A methionine on a helix of the target, 1H-3-hydroxy-4-oxoquinaldine 2,4-dioxygenase, lay against the CDR3 loop of the starting nanobody. Around it were other nonpolar side chains, and nearby ran a stretch rich in acidic residues. Every structure and verdict on binding here came from computation, with nothing tested at the bench.

Target sequence: MPEVQLHGIRVSYDDQGQGEPVLLFMPGWCGSRRVFDELARRCAQWRRALALDWRGHGRSERTTDDFGFGDLVDDALAVIEASRAQEVVPVAMAHAGWVAIELRRRLGVRILKLVLLDWIVLDPPPPFLGALRSLQDPAQWQQTRDQLFSMWLHGLDIPALTYYVREDMGSYPFEMWARAGREISDAYAKAGSPLQALANLDTPVPVLHLYAQPEDPEYLAAQQSFGAAHPWFQVSKLEARSHFPMYEVPGEMAMVIERSVAA

Starting nanobody: QVQLQESGGGLVQPGGSLRLSCAASGSIFDDNIMGWYRQTPGNQRELVATIRSSGTIRYADSLKGRFTISRENAENTVYLQMNSLKPEDTAIYYCKYLQIPWFAISIEYWGQGTQVTVSS

Here is the predicted structure of the unmutated complex.
Amino acid sequence: MPEVQLHGIRVSYDDQGQGEPVLLFMPGWCGSRRVFDELARRCAQWRRALALDWRGHGRSERTTDDFGFGDLVDDALAVIEASRAQEVVPVAMAHAGWVAIELRRRLGVRILKLVLLDWIVLDPPPPFLGALRSLQDPAQWQQTRDQLFSMWLHGLDIPALTYYVREDMGSYPFEMWARAGREISDAYAKAGSPLQALANLDTPVPVLHLYAQPEDPEYLAAQQSFGAAHPWFQVSKLEARSHFPMYEVPGEMAMVIERSVAA
Amino acid sequence: QVQLQESGGGLVQPGGSLRLSCAASGSIFDDNIMGWYRQTPGNQRELVATIRSSGTIRYADSLKGRFTISRENAENTVYLQMNSLKPEDTAIYYCKYLQIPWFAISIEYWGQGTQVTVSS
């Protein structure tokens, strides 16, 4: 497995397939590249696919030092540099989308497109912001995390997904969940909605938002309206029941991503 | 947990009317979508109409004008007024409650269904 050293921190990543543009799979906070195992393998049939673990996550170096959004941007930049990928398409799970936007700011047209997976791209709802605050509270964080896990798994019997949520994501301590709550809250507070942040880029980047949840028709309609006014933005709604559609419809996702990237 | 209790189905002549109701109880979220879907044997459930707690309404295109959805938020009850009924409207009508909760999570609950039969 390839690794890169960044100021004494070891960042691990997978590297599969051949051809540019290269897909860079970026997991969410308190997750790992394991969420992409099937999706990246399928995409690797057509082009090179990288999947990283952030510092403090997965197979990357665990640290007691604090870190934040800027450090995750540095991790992604280091992986791009070490892999020698020239043309890159970030494929970002949820709030890793903020890193994808910053990669476009830093690398310009080397970032050919952003693929955003299952992300709140509009204004964050107040209950979501409340949950992020509770994740930062030593007295409430574990109950809040467990409620999120139960809601994500509700009505599903998919062993690989259950393992990822309860055993992989469930393995991170309070300090990691509190950090996630802080950094996600700060990103929305500073930038507003992701769609507004994308519209404010100096040069538009093509964007595909590929998502399954929530099953909220106003959320879909608002994104379709935004796309009608912004030709660089496309939304594609998946017929999946969870926040983790790559465990339900990985073949469909791989085909949609490849068609979008090859276009 | 949410429980749905449907009523108002039955047998009706072509051109007739029925009014379905569905009451939701349990752990009700303020922001939710309630509505009606219908299913014939061997087919997937299809949208009939939905209404959000805010009042936003959606209809299946083919049913616009004949069916009217409304809700009483104080009672968490949704109604479907079905007019000018045709034999092709014969189906099991299911109430759906969609919890619009926290980030990137939606939870759906379904009623047990109520039969609507429009005699040919």

Numbering is sequential along each chain, without an antibody scheme. Residues named below belong to the nanobody if numbered under 120, and otherwise to the target. Each variant was compared with the parent sequence, the best design up to that point.

## Variant 1: R58→Y

R58, in the binder's CDR2, rested against the target's P217. Its mutation to tyrosine was predicted to be neutral, and the parent sequence was kept. The ring lay on the same proline, suggesting that this contact needed some nonpolar surface but no positive charge.

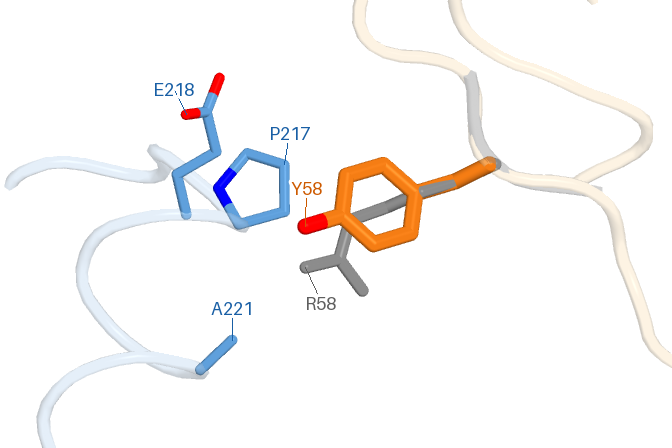
R58→Y near the target's P217, E218 and A221, with the old side chain gray, the new one orange and target residues blue. These views use one predicted model apiece and draw its polar contacts as dashes; only those that persist from model to model count as bonds in the text.

## Variant 2: T56→R and I105→T

T56 in CDR2 hydrogen-bonded to and leaned on the target's E218, while I105 in CDR3 touched the methionine, M151. The paired mutations were predicted to be advantageous, and this became the parent sequence. R56 lay against E218, and T105 met Q213 instead of M151. A positive charge near glutamate and a small polar group near glutamine both made chemical sense, but their contributions could not be separated.

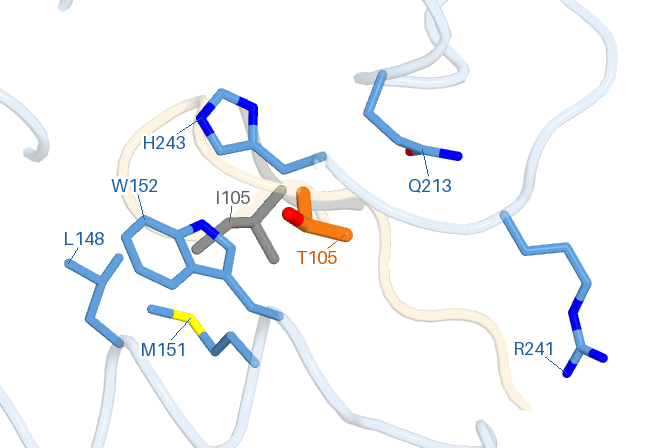
I105→T with target residues including M151, W152 and Q213.

## Variant 3: F103→N

F103 in CDR3 covered a largely nonpolar target patch formed by I120, P125, P214 and Y219. With asparagine there, the variant ranked lower and was dropped. It could not be placed reliably on the target, so its contacts were unknown. In this parent sequence, losing the ring probably left the patch poorly covered.

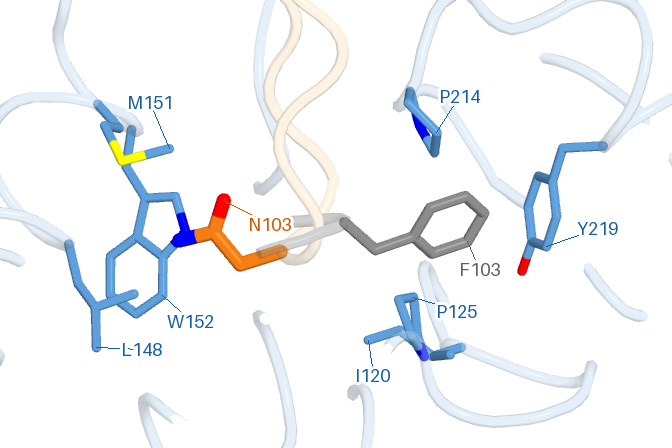
F103→N with target residues including I120, P125, P214 and Y219.

## Variant 4: L98→K and W102→I

Both mutations fell in CDR3. L98 only grazed the target's E215, whereas W102 spread across P127, A131, T144, Q147, L148 and M151. Together they were predicted to be severely damaging and were discarded. No dependable complex emerged. Losing the broad tryptophan ring seemed the likelier cause, although this pair could not exclude harm from the lysine.

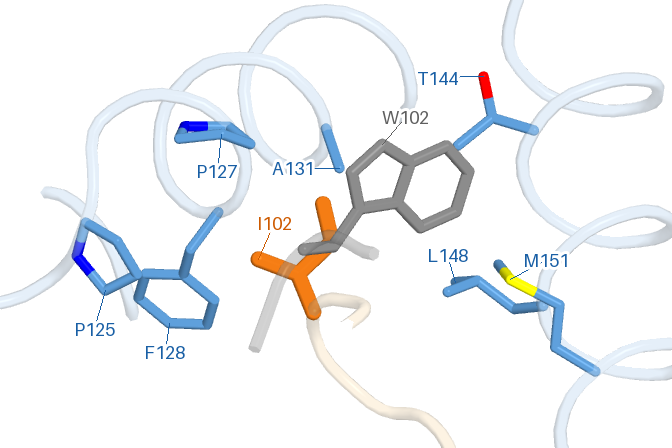
W102→I with target residues including P127, A131, L148 and M151.

## Variant 5: R52→K

R52 in CDR2 formed salt bridges with the target's D216 and E218. Lysine in its place was expected to reduce affinity, so arginine stayed. The variant's position on the target was uncertain. Since the charge was preserved, geometry probably mattered: arginine's flat guanidinium group can span neighboring carboxylates more readily than lysine's shorter chain and single amine.

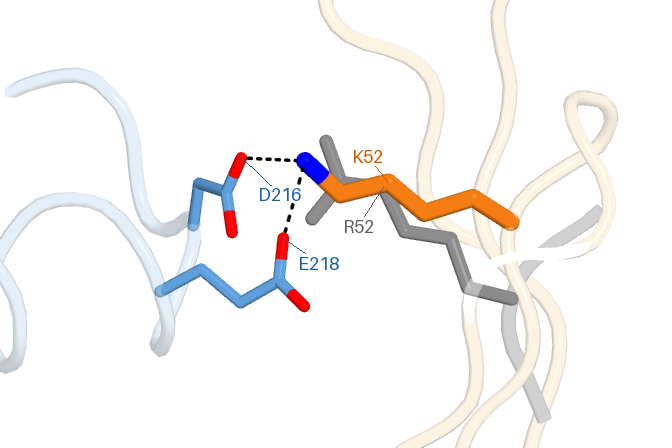
R52→K beside the target's D216 and E218.

## Variant 6: W102→I

Here W102, which lay across the target's helices from P127 to M151, was mutated alone. The variant ranked far lower and was rejected. Again the model found no convincing arrangement, showing that this mutation sufficed for a loss like that of variant 4. Isoleucine is hydrophobic, but was presumably too small to cover the same surface.

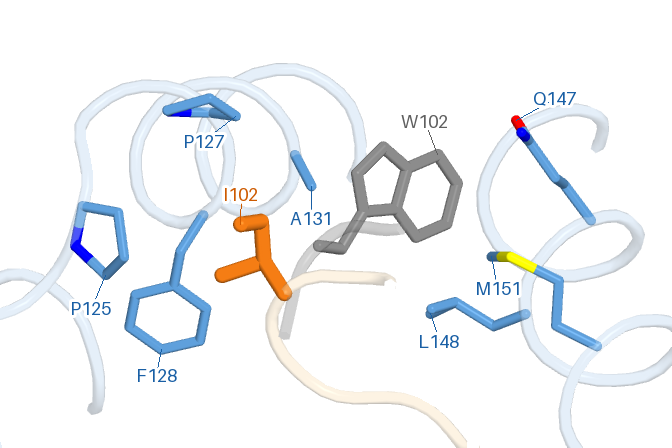
W102→I with target residues including A131, Q147, L148 and M151.

## Variant 7: R58→Y and A104→F

In the parent sequence, R58 just brushed the target's P217, and A104 in CDR3 barely reached L148, W152, Q213 and H243. This combination was expected to enhance affinity, and both mutations were carried forward. Y58 settled on E218 and A221, while F104 nestled against F128, L148 and W152. Elsewhere, R56 gained a salt bridge to E218 and framework residue L47 met P217.

Filling the nonpolar space beside the alanine was a plausible explanation, as R58→Y had been neutral earlier. That test used a different parent, however, so the tyrosine may also have helped.

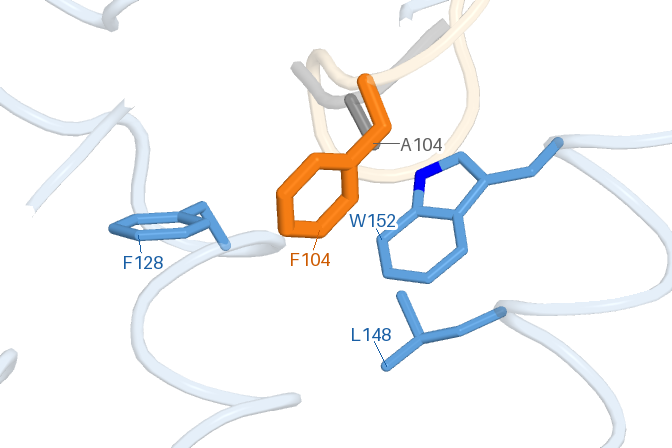
A104→F beside the target's F128, L148 and W152.

## Variant 8: I33→V and L98→Q

I33 in CDR1 made only glancing contact with the target's D216, and L98 lay against E215. Mutating both was predicted to be deleterious, and neither change was kept. V33 had no lasting contact, while Q98 hydrogen-bonded to the backbone of E215. The binder's F104 also shifted from L148 and W152 toward I120. The new bond may not have repaid the lost packing, though neither mutation could be blamed individually.

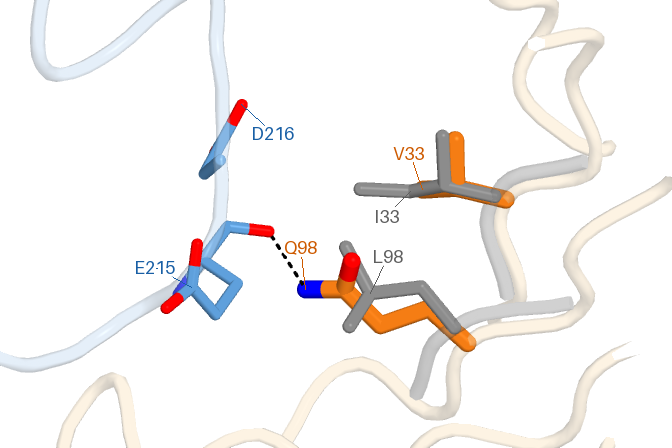
L98→Q and I33→V near the target's E215 and D216.

## Variant 9: S106→A

S106 in CDR3 hydrogen-bonded to the target's Q213 through both backbone and side chain, and also to the backbone of E215. Alanine was predicted to be strongly deleterious, leaving the parent sequence unchanged. The variant had no trustworthy docked structure. Because only a hydroxyl was removed, its hydrogen bonds probably helped fasten CDR3 to this target loop.

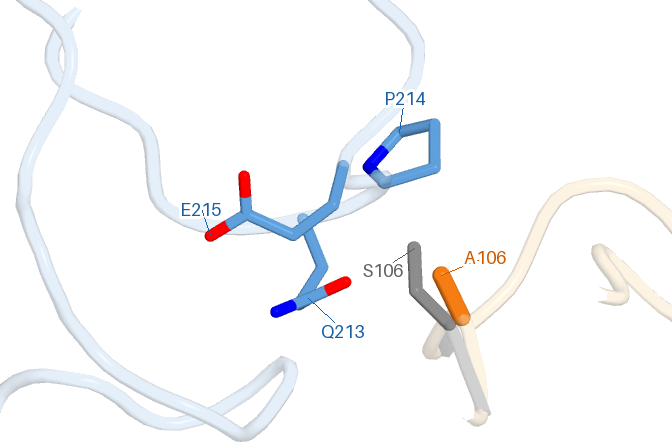
S106→A beside the target's Q213, P214 and E215.

## Variant 10: R56→N

R56 formed a salt bridge with the target's E218. The asparagine variant ranked lower and was set aside. N56 still hydrogen-bonded to E218, but the binder's Y58 lost contact with that glutamate and L47 left P217. A short, neutral side chain seemed a poorer partner for this acidic spot than a long, positive one.

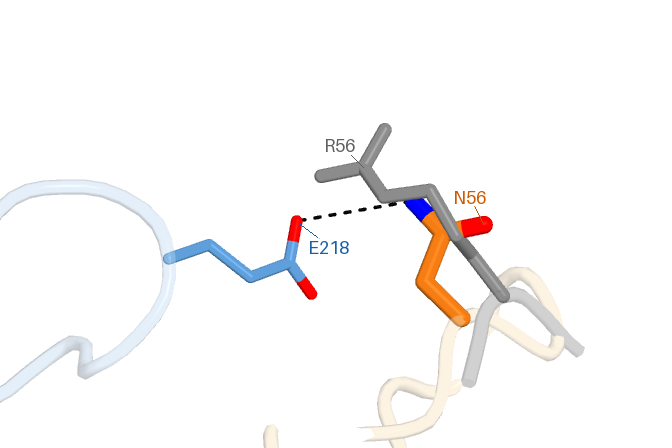
R56→N beside the target's E218.

## Variant 11: F103→N

This mutation returned in a parent that now carried Y58 and F104, with F103 still covering the target's I120, P125, P214 and Y219. This time it was predicted to be beneficial, and it entered the parent sequence. N103 lay against L148 and M151, while F104 left F128 and L148 for I120, P125 and P214.

The neighboring ring thus took over much of the vacated patch, which alanine could not have done in variant 3. The loop apparently needed a phenylalanine there, but could supply it from either position.

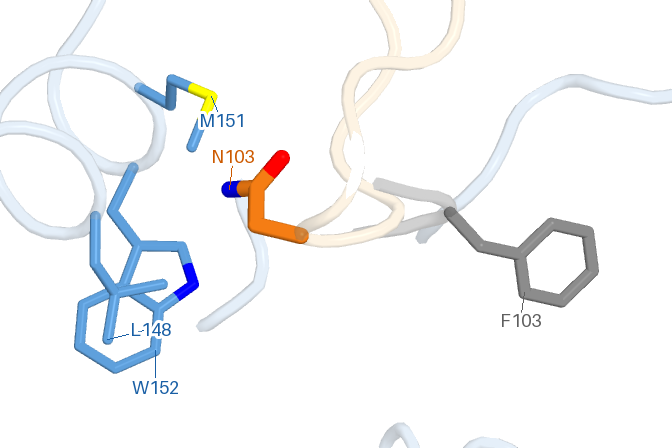
F103→N near the target's L148, M151 and W152, with the old binder laid onto the new pose.

## Variant 12: N103→L and F104→I

N103 touched the target's L148 and M151, and F104 covered I120, P125 and P214. The double mutation was expected to reduce affinity sharply and was abandoned. L103 met P125, I104 turned toward F128 and W152, and the binder's Y58 lost E218 and A221. Branched aliphatic side chains may have filled the patch less well than a ring, but their separate effects were unresolved.

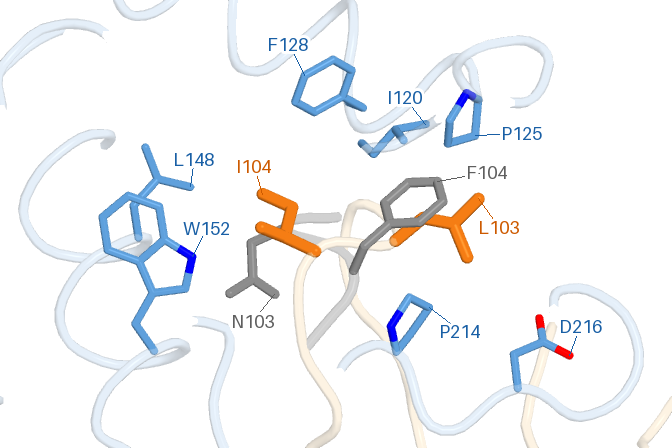
F104→I and N103→L with target residues including I120, P125, F128, W152 and P214.

## Variant 13: F104→A

F104, resting on the target's I120, P125 and P214, was returned to its original alanine. The reversal was predicted to be damaging, so phenylalanine remained. A104 reached only I120. This single mutation supported the inference that the ring mattered, at least with asparagine next door.

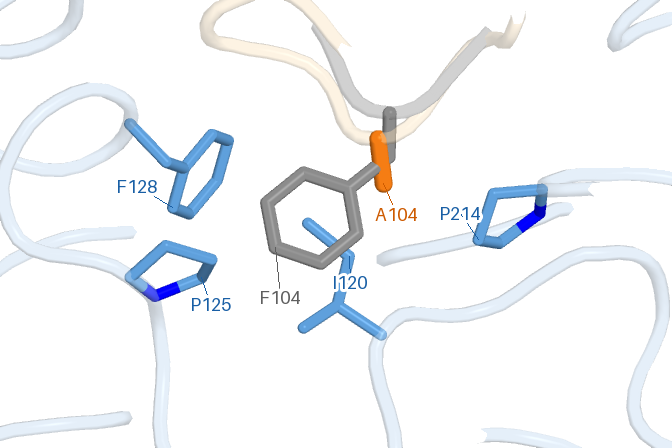
F104→A near the target's I120, P125, F128 and P214.

## Variant 14: W102→F and Y109→F

W102 contacted the target's P127, A131, T144, L148 and M151, whereas Y109 in CDR3 had no consistent partner. With phenylalanine at both positions, the design ranked lower and was not retained. F102 held A131, L148 and M151 but missed P127 and T144, and F109 merely skimmed H154. The smaller ring at 102 plausibly explained the decline, although the second mutation prevented a firm assignment.

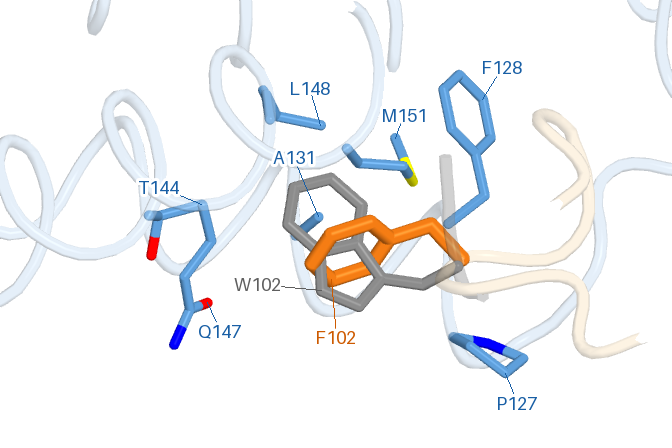
W102→F with target residues including P127, A131, T144, L148 and M151.

## Variant 15: T105→D and I107→Y

In CDR3, T105 sat against the target's Q213 and I107 against H154. These mutations were jointly predicted to be deleterious, and the parent sequence stood. D105 moved to H243, making a backbone hydrogen bond, while Y107 stayed on H154 and W102 gained contacts with F128 and Q147. The contacts did not explain the decline. One possibility was the cost of partly burying a carboxylate.

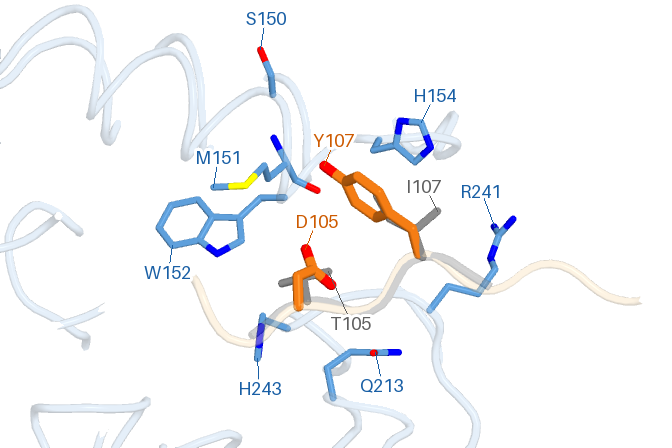
T105→D and I107→Y with target residues including H154, Q213 and H243.

## Variant 16: P101→L

P101 in CDR3 touched the target's M151. Leucine was predicted to be advantageous and was adopted into the parent sequence. L101 kept that contact, while the binder's L98 gained D216, W102 regained Q147, and S106 shifted its packing from E215 to P214. Leucine may have fitted the methionine better, or removing proline's backbone constraint may have let the loop settle.

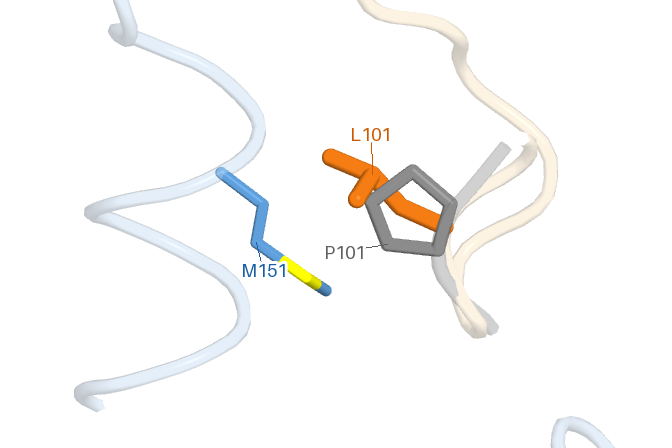
P101→L beside the target's M151.

## Variant 17: T105→F

T105, still against the target's Q213, was mutated to phenylalanine. A large loss of affinity was predicted, and threonine was kept. F105 reached M151 and W152 as well as Q213, but the binder's R52 lost its salt bridge to E218 and N103 left L148. The bulky ring probably gained its contacts by displacing more useful ones.

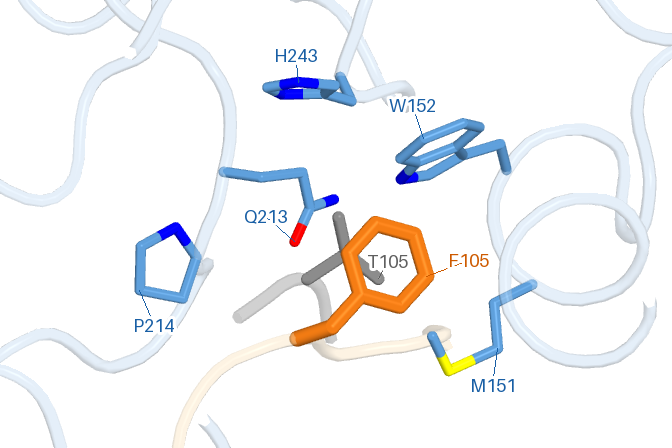
T105→F with target residues including M151, W152 and Q213.

## What the predictions favored

The best design overall was variant 16, carrying T56→R, R58→Y, P101→L, F103→N, A104→F and I105→T. It ranked far higher than the starting nanobody, and its interface was modelled with confidence.

Final nanobody: QVQLQESGGGLVQPGGSLRLSCAASGSIFDDNIMGWYRQTPGNQRELVATIRSSGRIYYADSLKGRFTISRENAENTVYLQMNSLKPEDTAIYYCKYLQILWNFTSIEYWGQGTQVTVSS

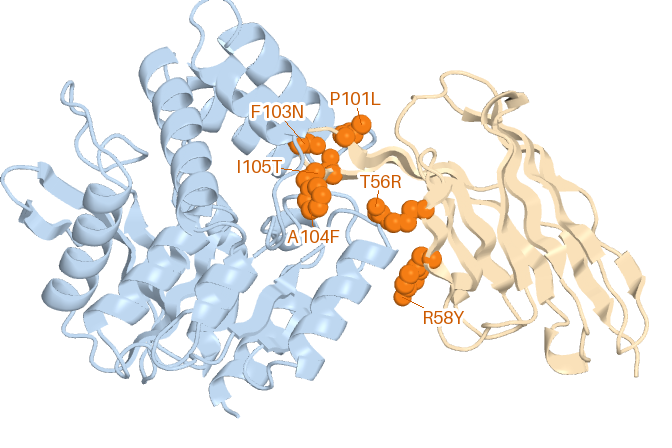
The final complex, with the target pale blue, the binder pale orange and side chains that differ from the start shown as orange spheres.

On the target's nonpolar surfaces, the predictions favored well-fitted bulk: tryptophan at binder position 102 across the helices, leucine at 101 against M151, and a phenylalanine over I120, P125, P214 and Y219. That ring served best from position 104, and asparagine at 103 was favored only once it was available.

At the target's Q213 to E215 loop, small hydroxyl-bearing residues were preferred, with S106 supplying hydrogen bonds and T105 fitting alongside. The acidic D216 and E218 favored arginines at 52 and 56. Y58 lay beside them on E218 and A221, though its own benefit was never established.

The changes to avoid, by these predictions, were shrinking W102, removing the S106 hydroxyl, leaving the I120 patch without a ring, and trading R52 for lysine or R56 for asparagine. Phenylalanine at 105 was also strongly disfavored despite touching more of the target, so added bulk appeared useful only where there was room for it.